The target was Nickel-responsive regulator 1.

Target sequence: MPILSFSVPEQMVEAMDEIQKTRGFSGRSELVRASIRLMFEDTKEKNSLKGPKNAILVVTHNEDNEESVTRLKHRFEEIVRTHIHNKITRNNCVELFLLEGDGPRVAAMTEAFQKDDGMKSVKLLTI

Starting binder sequence: SSSEERKRILRIIEALLVVELEIVELYIEDAEEDGDEERVQALQEEAEILEIRIASVEEQLKNQ

Here is the predicted structure of the unmutated complex.
Amino acid sequence: MPILSFSVPEQMVEAMDEIQKTRGFSGRSELVRASIRLMFEDTKEKNSLKGPKNAILVVTHNEDNEESVTRLKHRFEEIVRTHIHNKITRNNCVELFLLEGDGPRVAAMTEAFQKDDGMKSVKLLTI
Amino acid sequence: SSSEERKRILRIIEALLVVELEIVELYIEDAEEDGDEERVQALQEEAEILEIRIASVEEQLKNQ
């Protein structure tokens, strides 16, 4: 069994410890394995998106990342039917996108937001 | 069909609950930065209720 080591920001360590306690993981290795399984399941769900779809994409981000959101929205503008932007706290915004379009394009938009380091949370809900 | 319409409505309800939960979690972060422990606790209770409601909607969707 290989032993891997990596560095993570202090804020992420605090989050890992909270998740470990809340979710009942016996250690960080178990948390990591569970997290990897969730990523595989998420990838499988995106690959099952085929044909025309209606979906809601929820994105939270720091206010400094509004330009990135604008660029990503423009890149996928043809599937965006409604966009609601709300500044929620001093530093954070919530974007709600109502999407209608080709399933692979909906998945591509979701992945583009998920890969952007400026996004705090990205959740896709098919309707 | 009315079954498909009911599923669509349930998914919209789930989406709105998820949005509300995301917003509550941002308020939790804000209260933590302020050191307002009483507000953090109240918001965490609200988040727990939202998580229960989301799970209930998900269960209804599975039983359709």

Every structure and binding outcome described here was predicted by computer, and none was measured.

The first candidate put asparagine in place of Leu26, in the binder's first helix, and the model said this weakened the interface. Neither the starting binder nor the variant could be placed reliably on the target, so no particular contact explained the loss. The starting sequence remained the working design.

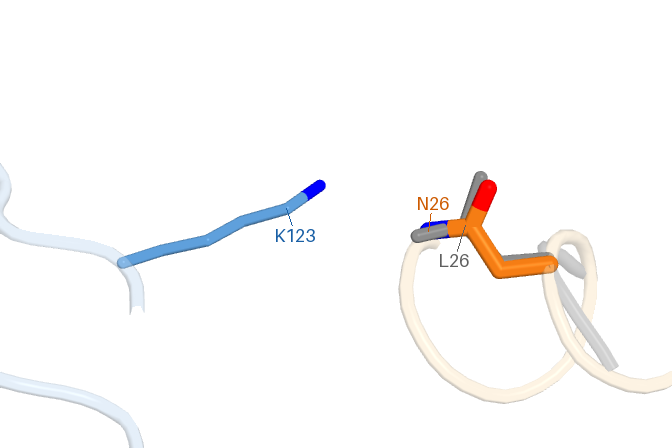
Asparagine in place of binder Leu26 near target Lys123, with the old binder overlaid on the new pose, the old side chain gray, the new one orange and target residues blue. Here and below, any dashes link polar atoms that lie close in one sampled model; a bond that most other predictions lack is treated as absent in the text.

Histidine in place of Glu29, further along the same helix, was annotated as lowering predicted affinity. The mutation exchanged a negative charge for a mostly neutral ring, but with the binder's position uncertain before and after, the cause stayed open.

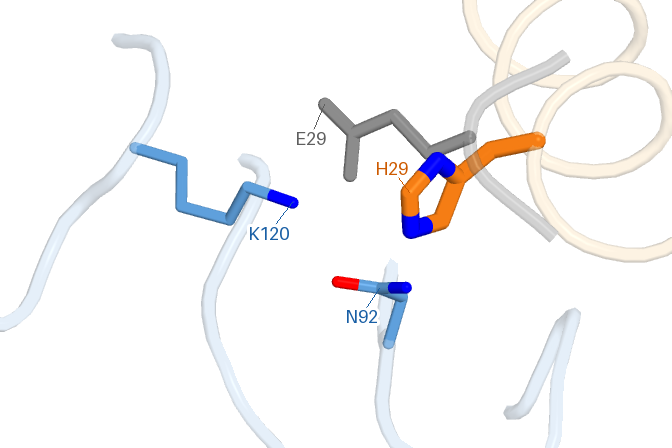
Histidine in place of binder Glu29, with target Asn92 and Lys120.

The variant with valine in place of Leu26 was predicted to bind worse. Valine kept the hydrophobic character but was shorter and less suited to a helix. Either difference might have mattered, though there was still no dependable pose to consult.

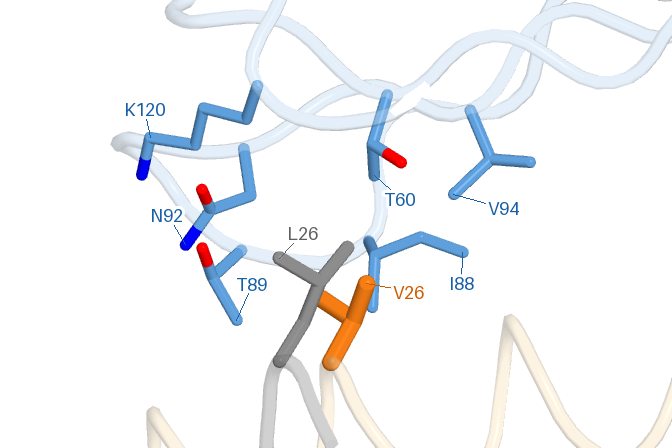
Valine in place of binder Leu26, with target Thr60, Ile88, Asn92 and Val94.

According to the model, proline in place of Arg8 weakened the interface. The placement again remained unresolved. Proline lacks the backbone hydrogen bond donor that a helix relies on, so it may have disturbed the early turns of the first helix.

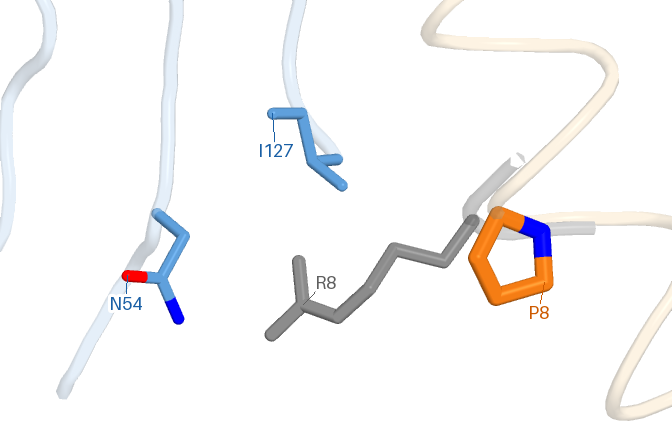
Proline in place of binder Arg8, with target Asn54 and Ile127.

Serine in place of Asp34, toward the far end of that helix, was annotated as roughly preserving predicted affinity. Removing the charge did nothing to settle how the binder sat on the target, and the mutation was not kept.

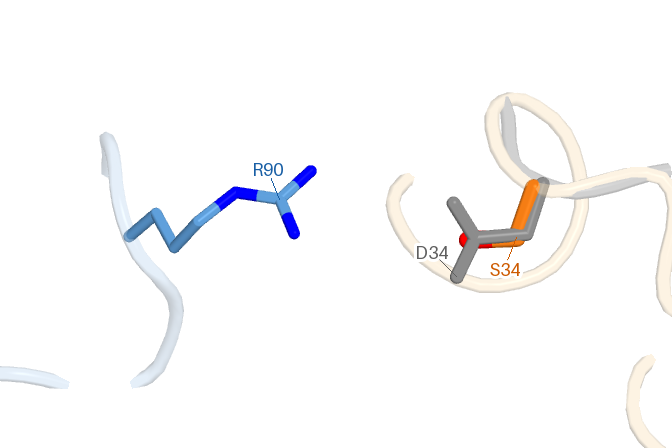
Serine in place of binder Asp34, with target Arg90.

With methionine in place of Leu26, the binder was expected to bind worse. Even this flexible hydrophobic residue of similar size did not substitute for leucine, although the models were too uncertain to show why.

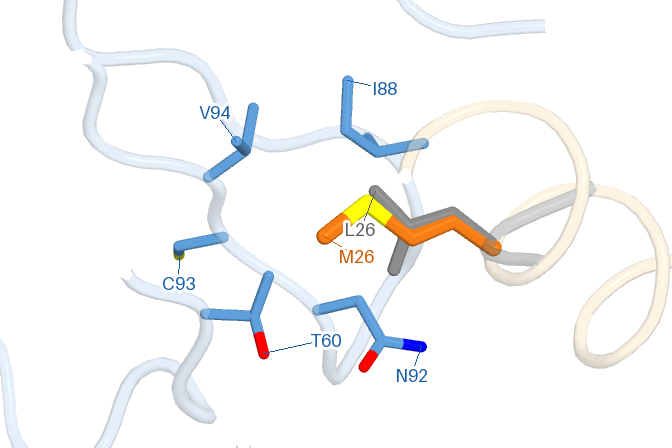
Methionine in place of binder Leu26 near target Thr60, Ile88 and Asn92, with the old binder overlaid on the new pose.

The model said that serine in place of Ala15, in the first helix, weakened the interface. Serine added a polar hydroxyl and favors helices less than alanine does, but neither version had a trustworthy pose to link these properties to a contact. The working design was still the starting sequence.

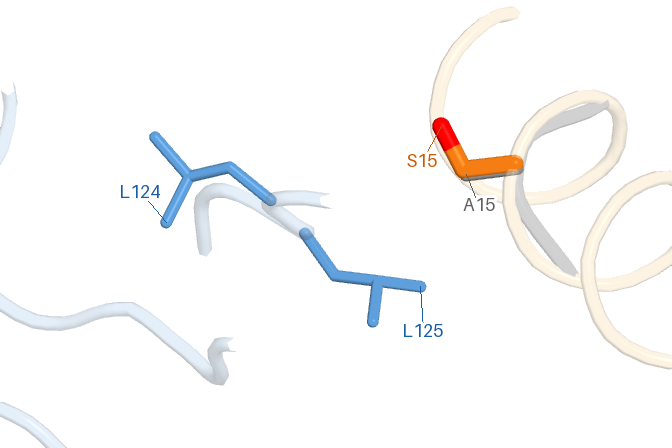
Serine in place of binder Ala15 near target Leu124 and Leu125, with the old binder overlaid on the new pose.

Arginine in place of Glu14, one position earlier, was annotated as enhancing predicted affinity. The binder now took up a credible position on the target, although Arg14 itself only grazed Thr126, in a strand near the end of the target chain. So light a contact hardly explained the gain. Reversing the charge on this acidic binder may have helped more broadly. Arg14 entered the working design.

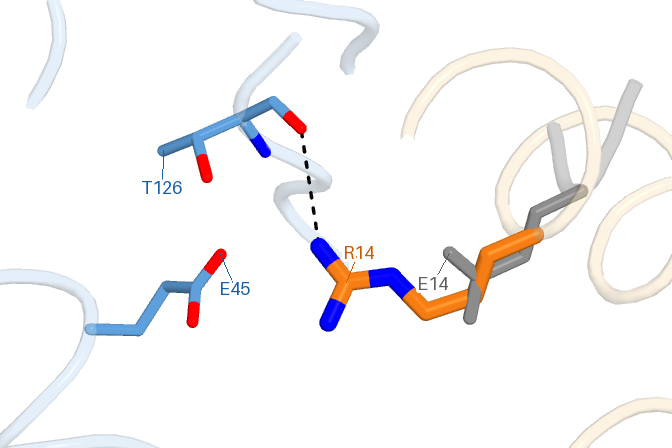
Arginine in place of binder Glu14, with target Glu45 and Thr126.

The candidate with phenylalanine in place of Leu26 was predicted to bind far worse. In the working design, Leu26 nestled against Thr60, Ile88 and Asn92 on the target's strands. With phenylalanine, the model could no longer place the binder reliably. Together with the earlier substitutions, this suggested a site selective for leucine's shape as well as its hydrophobicity.

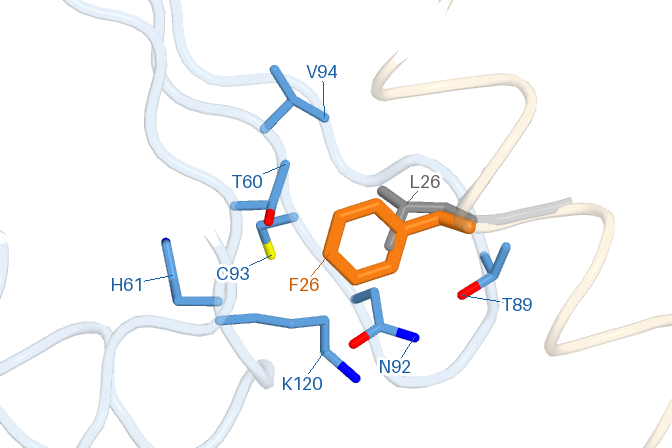
Phenylalanine in place of binder Leu26 near target Thr60, Asn92 and Val94, with the variant overlaid on the earlier design's pose.

In the model, glutamate in place of Asp30, in the first helix, strengthened the interface. Aspartate had rested against target Thr89. Glutamate kept that contact and also lay against Arg90 in the adjoining target loop, forming a salt bridge with its side chain and a hydrogen bond to its backbone. The extra methylene probably let the same charge reach further. The pose also shifted, and binder Glu46 gained a salt bridge to target Arg23, so the benefit may not have been purely local. Glu30 was carried forward alongside Arg14.

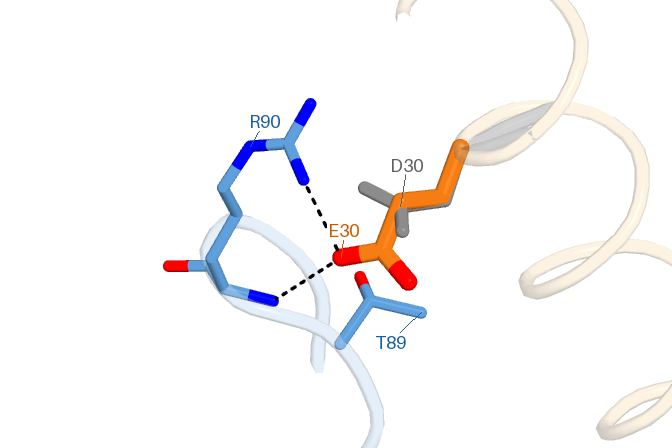
Glutamate in place of binder Asp30 near target Thr89 and Arg90, with the old binder overlaid on the new pose.

Arginine in place of Glu46, in the binder's second helix, was annotated as lowering predicted affinity. Glutamate had formed salt bridges with target Arg23 and Arg28, whereas arginine found no lasting partner. The binder moved, and its Leu16 lost contact with target Ile36. A positive charge facing these arginines probably replaced attraction with repulsion, and Glu46 stayed.

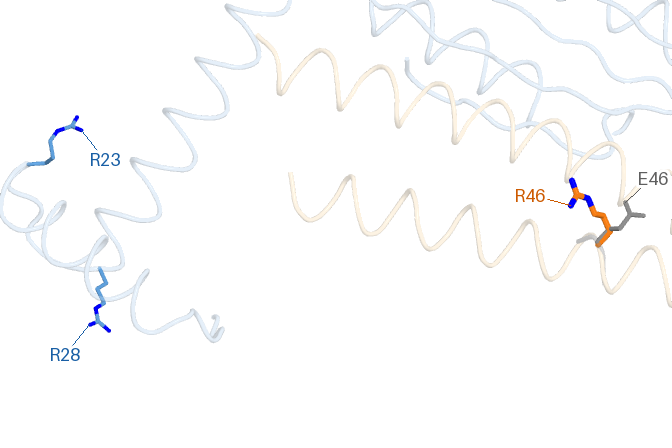
Arginine in place of binder Glu46, with target Arg23 and Arg28.

The variant with aspartate in place of Glu22, in the middle of the first helix, was expected to bind about equally well. Glutamate had lain against target Lys123, formed a salt bridge with it and hydrogen-bonded to target Ser121. The shorter aspartate kept both interactions with Lys123 and touched target Thr60, but gave up the bond to Ser121. Elsewhere, binder Glu46 lost its bridge to target Arg23. Keeping the charge beside Lys123 seemed sufficient, but the working design retained glutamate.

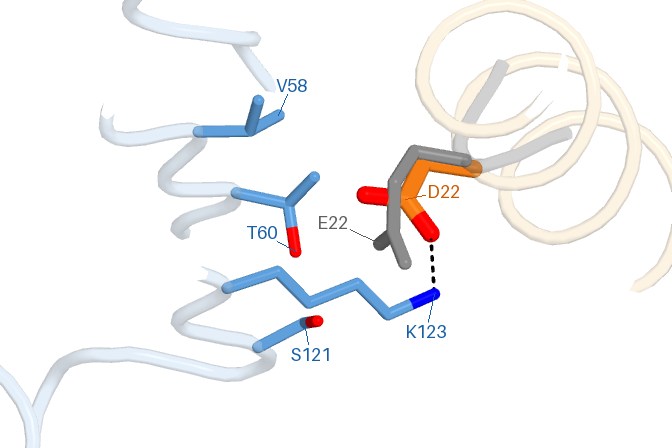
Aspartate in place of binder Glu22, with target Thr60, Ser121 and Lys123.

The model said that valine in place of Ala15 strengthened the interface. Alanine had reached only target Leu125. Valine also met Ile36 and Phe40 on a target helix and Ile56 on a strand, apparently filling a hydrophobic hollow that alanine left partly empty. That reading also fitted the earlier result with small, polar serine.

The neighboring contacts changed too. Binder Arg8 and Arg14 gained hydrogen bonds to the backbones of target Phe40 and Thr126, respectively, and binder Val19 settled against target Ile36, while binder Ile12 lost touch with target Ile127. Val15 joined the working design.

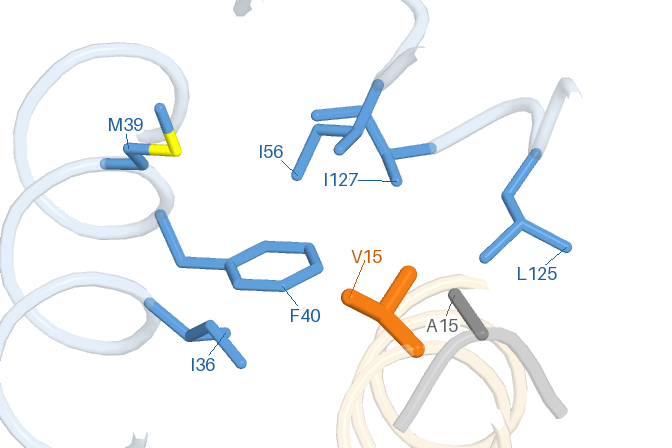
Valine in place of binder Ala15, with target Ile36, Phe40, Ile56 and Leu125.

Alanine in place of Glu45, in the second helix, was annotated as leaving predicted affinity about the same. Neither side chain made a persistent contact with the target, which probably explained the tolerance. Binder Glu20 gained a salt bridge to target Arg33 and binder Val24 met target Phe25, while binder Glu46 lost its bridge to target Arg28. These rearrangements brought no net benefit, and the mutation was left out.

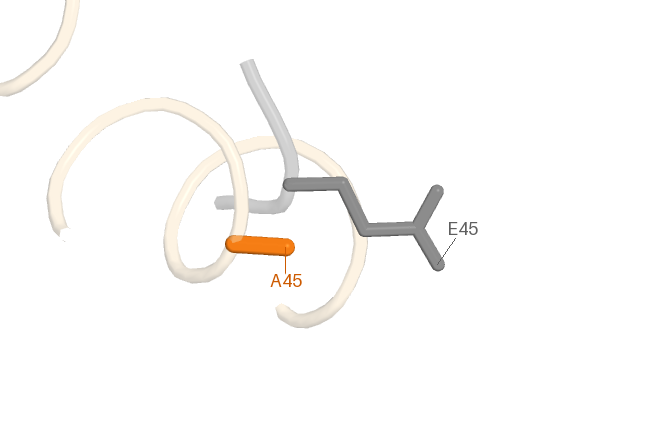
Alanine in place of binder Glu45, with no target residue close enough to be drawn.

With tryptophan in place of Leu26, predicted binding was far worse. Leucine's fit against target Thr60, Ile88 and Asn92 gave way to a complex with no reliable arrangement, just as it had with phenylalanine. The site most likely had no room for a large, rigid ring, and Leu26 stayed.

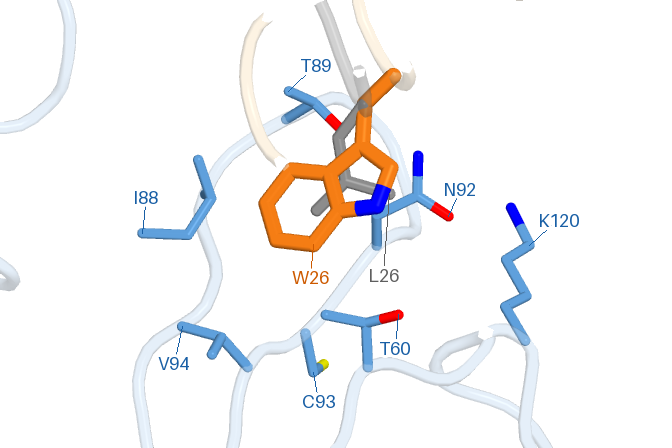
Tryptophan in place of binder Leu26, with target Thr60, Ile88, Asn92 and Val94.

The model said that tryptophan in place of Glu22 greatly weakened the interface. The ring lay against target Val58, Lys123 and Leu125, but glutamate's salt bridge to Lys123, hydrogen bond to Ser121 and contact with Thr60 were gone. Binder Arg14 also lost its hydrogen bonds to target Thr126, and binder Val15 parted from target Ile36.

New links from binder Glu25 to target Lys123 and from binder Glu33 to target Asn91 did not compensate, and the mutation was dropped. Since aspartate had been tolerated, the damage probably came from losing the charge, adding bulk, or both.

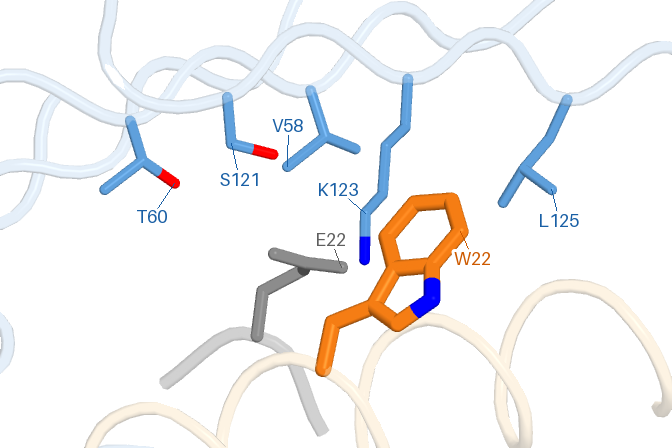
Tryptophan in place of binder Glu22, with target Val58, Ser121, Lys123 and Leu125.

Arginine in place of Glu20, in the first helix, was annotated as lowering predicted affinity. Glutamate had rested against target Arg23, formed salt bridges with it and Arg28, and hydrogen-bonded to target Ser29. Arginine held no stable contact. The pose shifted, bringing binder Leu26 against target Lys120 but separating binder Arg8 and Ile12 from target Phe40 and breaking a hydrogen bond between binder Arg14 and target Thr126. As at position 46, this basic patch seemed to repel a positive charge, and Glu20 stayed.

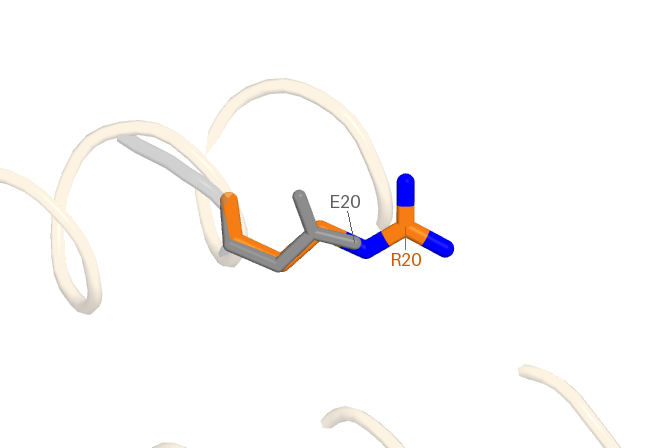
Arginine in place of binder Glu20, with the old binder overlaid on the new pose and no target residue close enough to be drawn.

The best design overall therefore carried arginine in place of Glu14, valine in place of Ala15 and glutamate in place of Asp30. It was predicted to bind far better than the starting binder, and its interface was modelled with confidence.

Final binder sequence: SSSEERKRILRIIRVLLVVELEIVELYIEEAEEDGDEERVQALQEEAEILEIRIASVEEQLKNQ

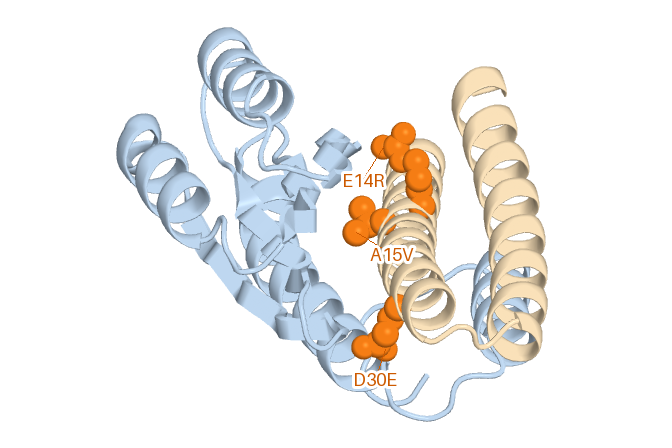
The whole final complex, with the target pale blue, the binder pale orange and the side chains that differ from the start as orange spheres.

Against this target, the predictions favored a first helix with a closely fitted aliphatic face. Binder position 15 did best with valine, set among target Ile36, Phe40, Ile56 and Leu125, and position 26 with leucine, against target Thr60, Ile88 and Asn92. Binder Ile12, Leu16, Val19, Ile23 and Tyr27 extended that surface, though they were never varied.

Around this core, the predictions favored acidic side chains facing the target's basic ones: glutamate at binder positions 20 and 46 for the patch around Arg23 and Arg28, glutamate or aspartate at 22 for Lys123, and the longer glutamate at 30 for Arg90. At position 14, near target Thr126, arginine was preferred to glutamate, while position 45 tolerated losing its charge.

The changes to avoid, by these predictions, were aromatic rings at 26, tryptophan at 22 and arginine at 20 or 46. Asparagine, valine or methionine at 26, serine at 15, histidine at 29 and proline at 8 were also disfavored, though only in a binder whose pose was still uncertain.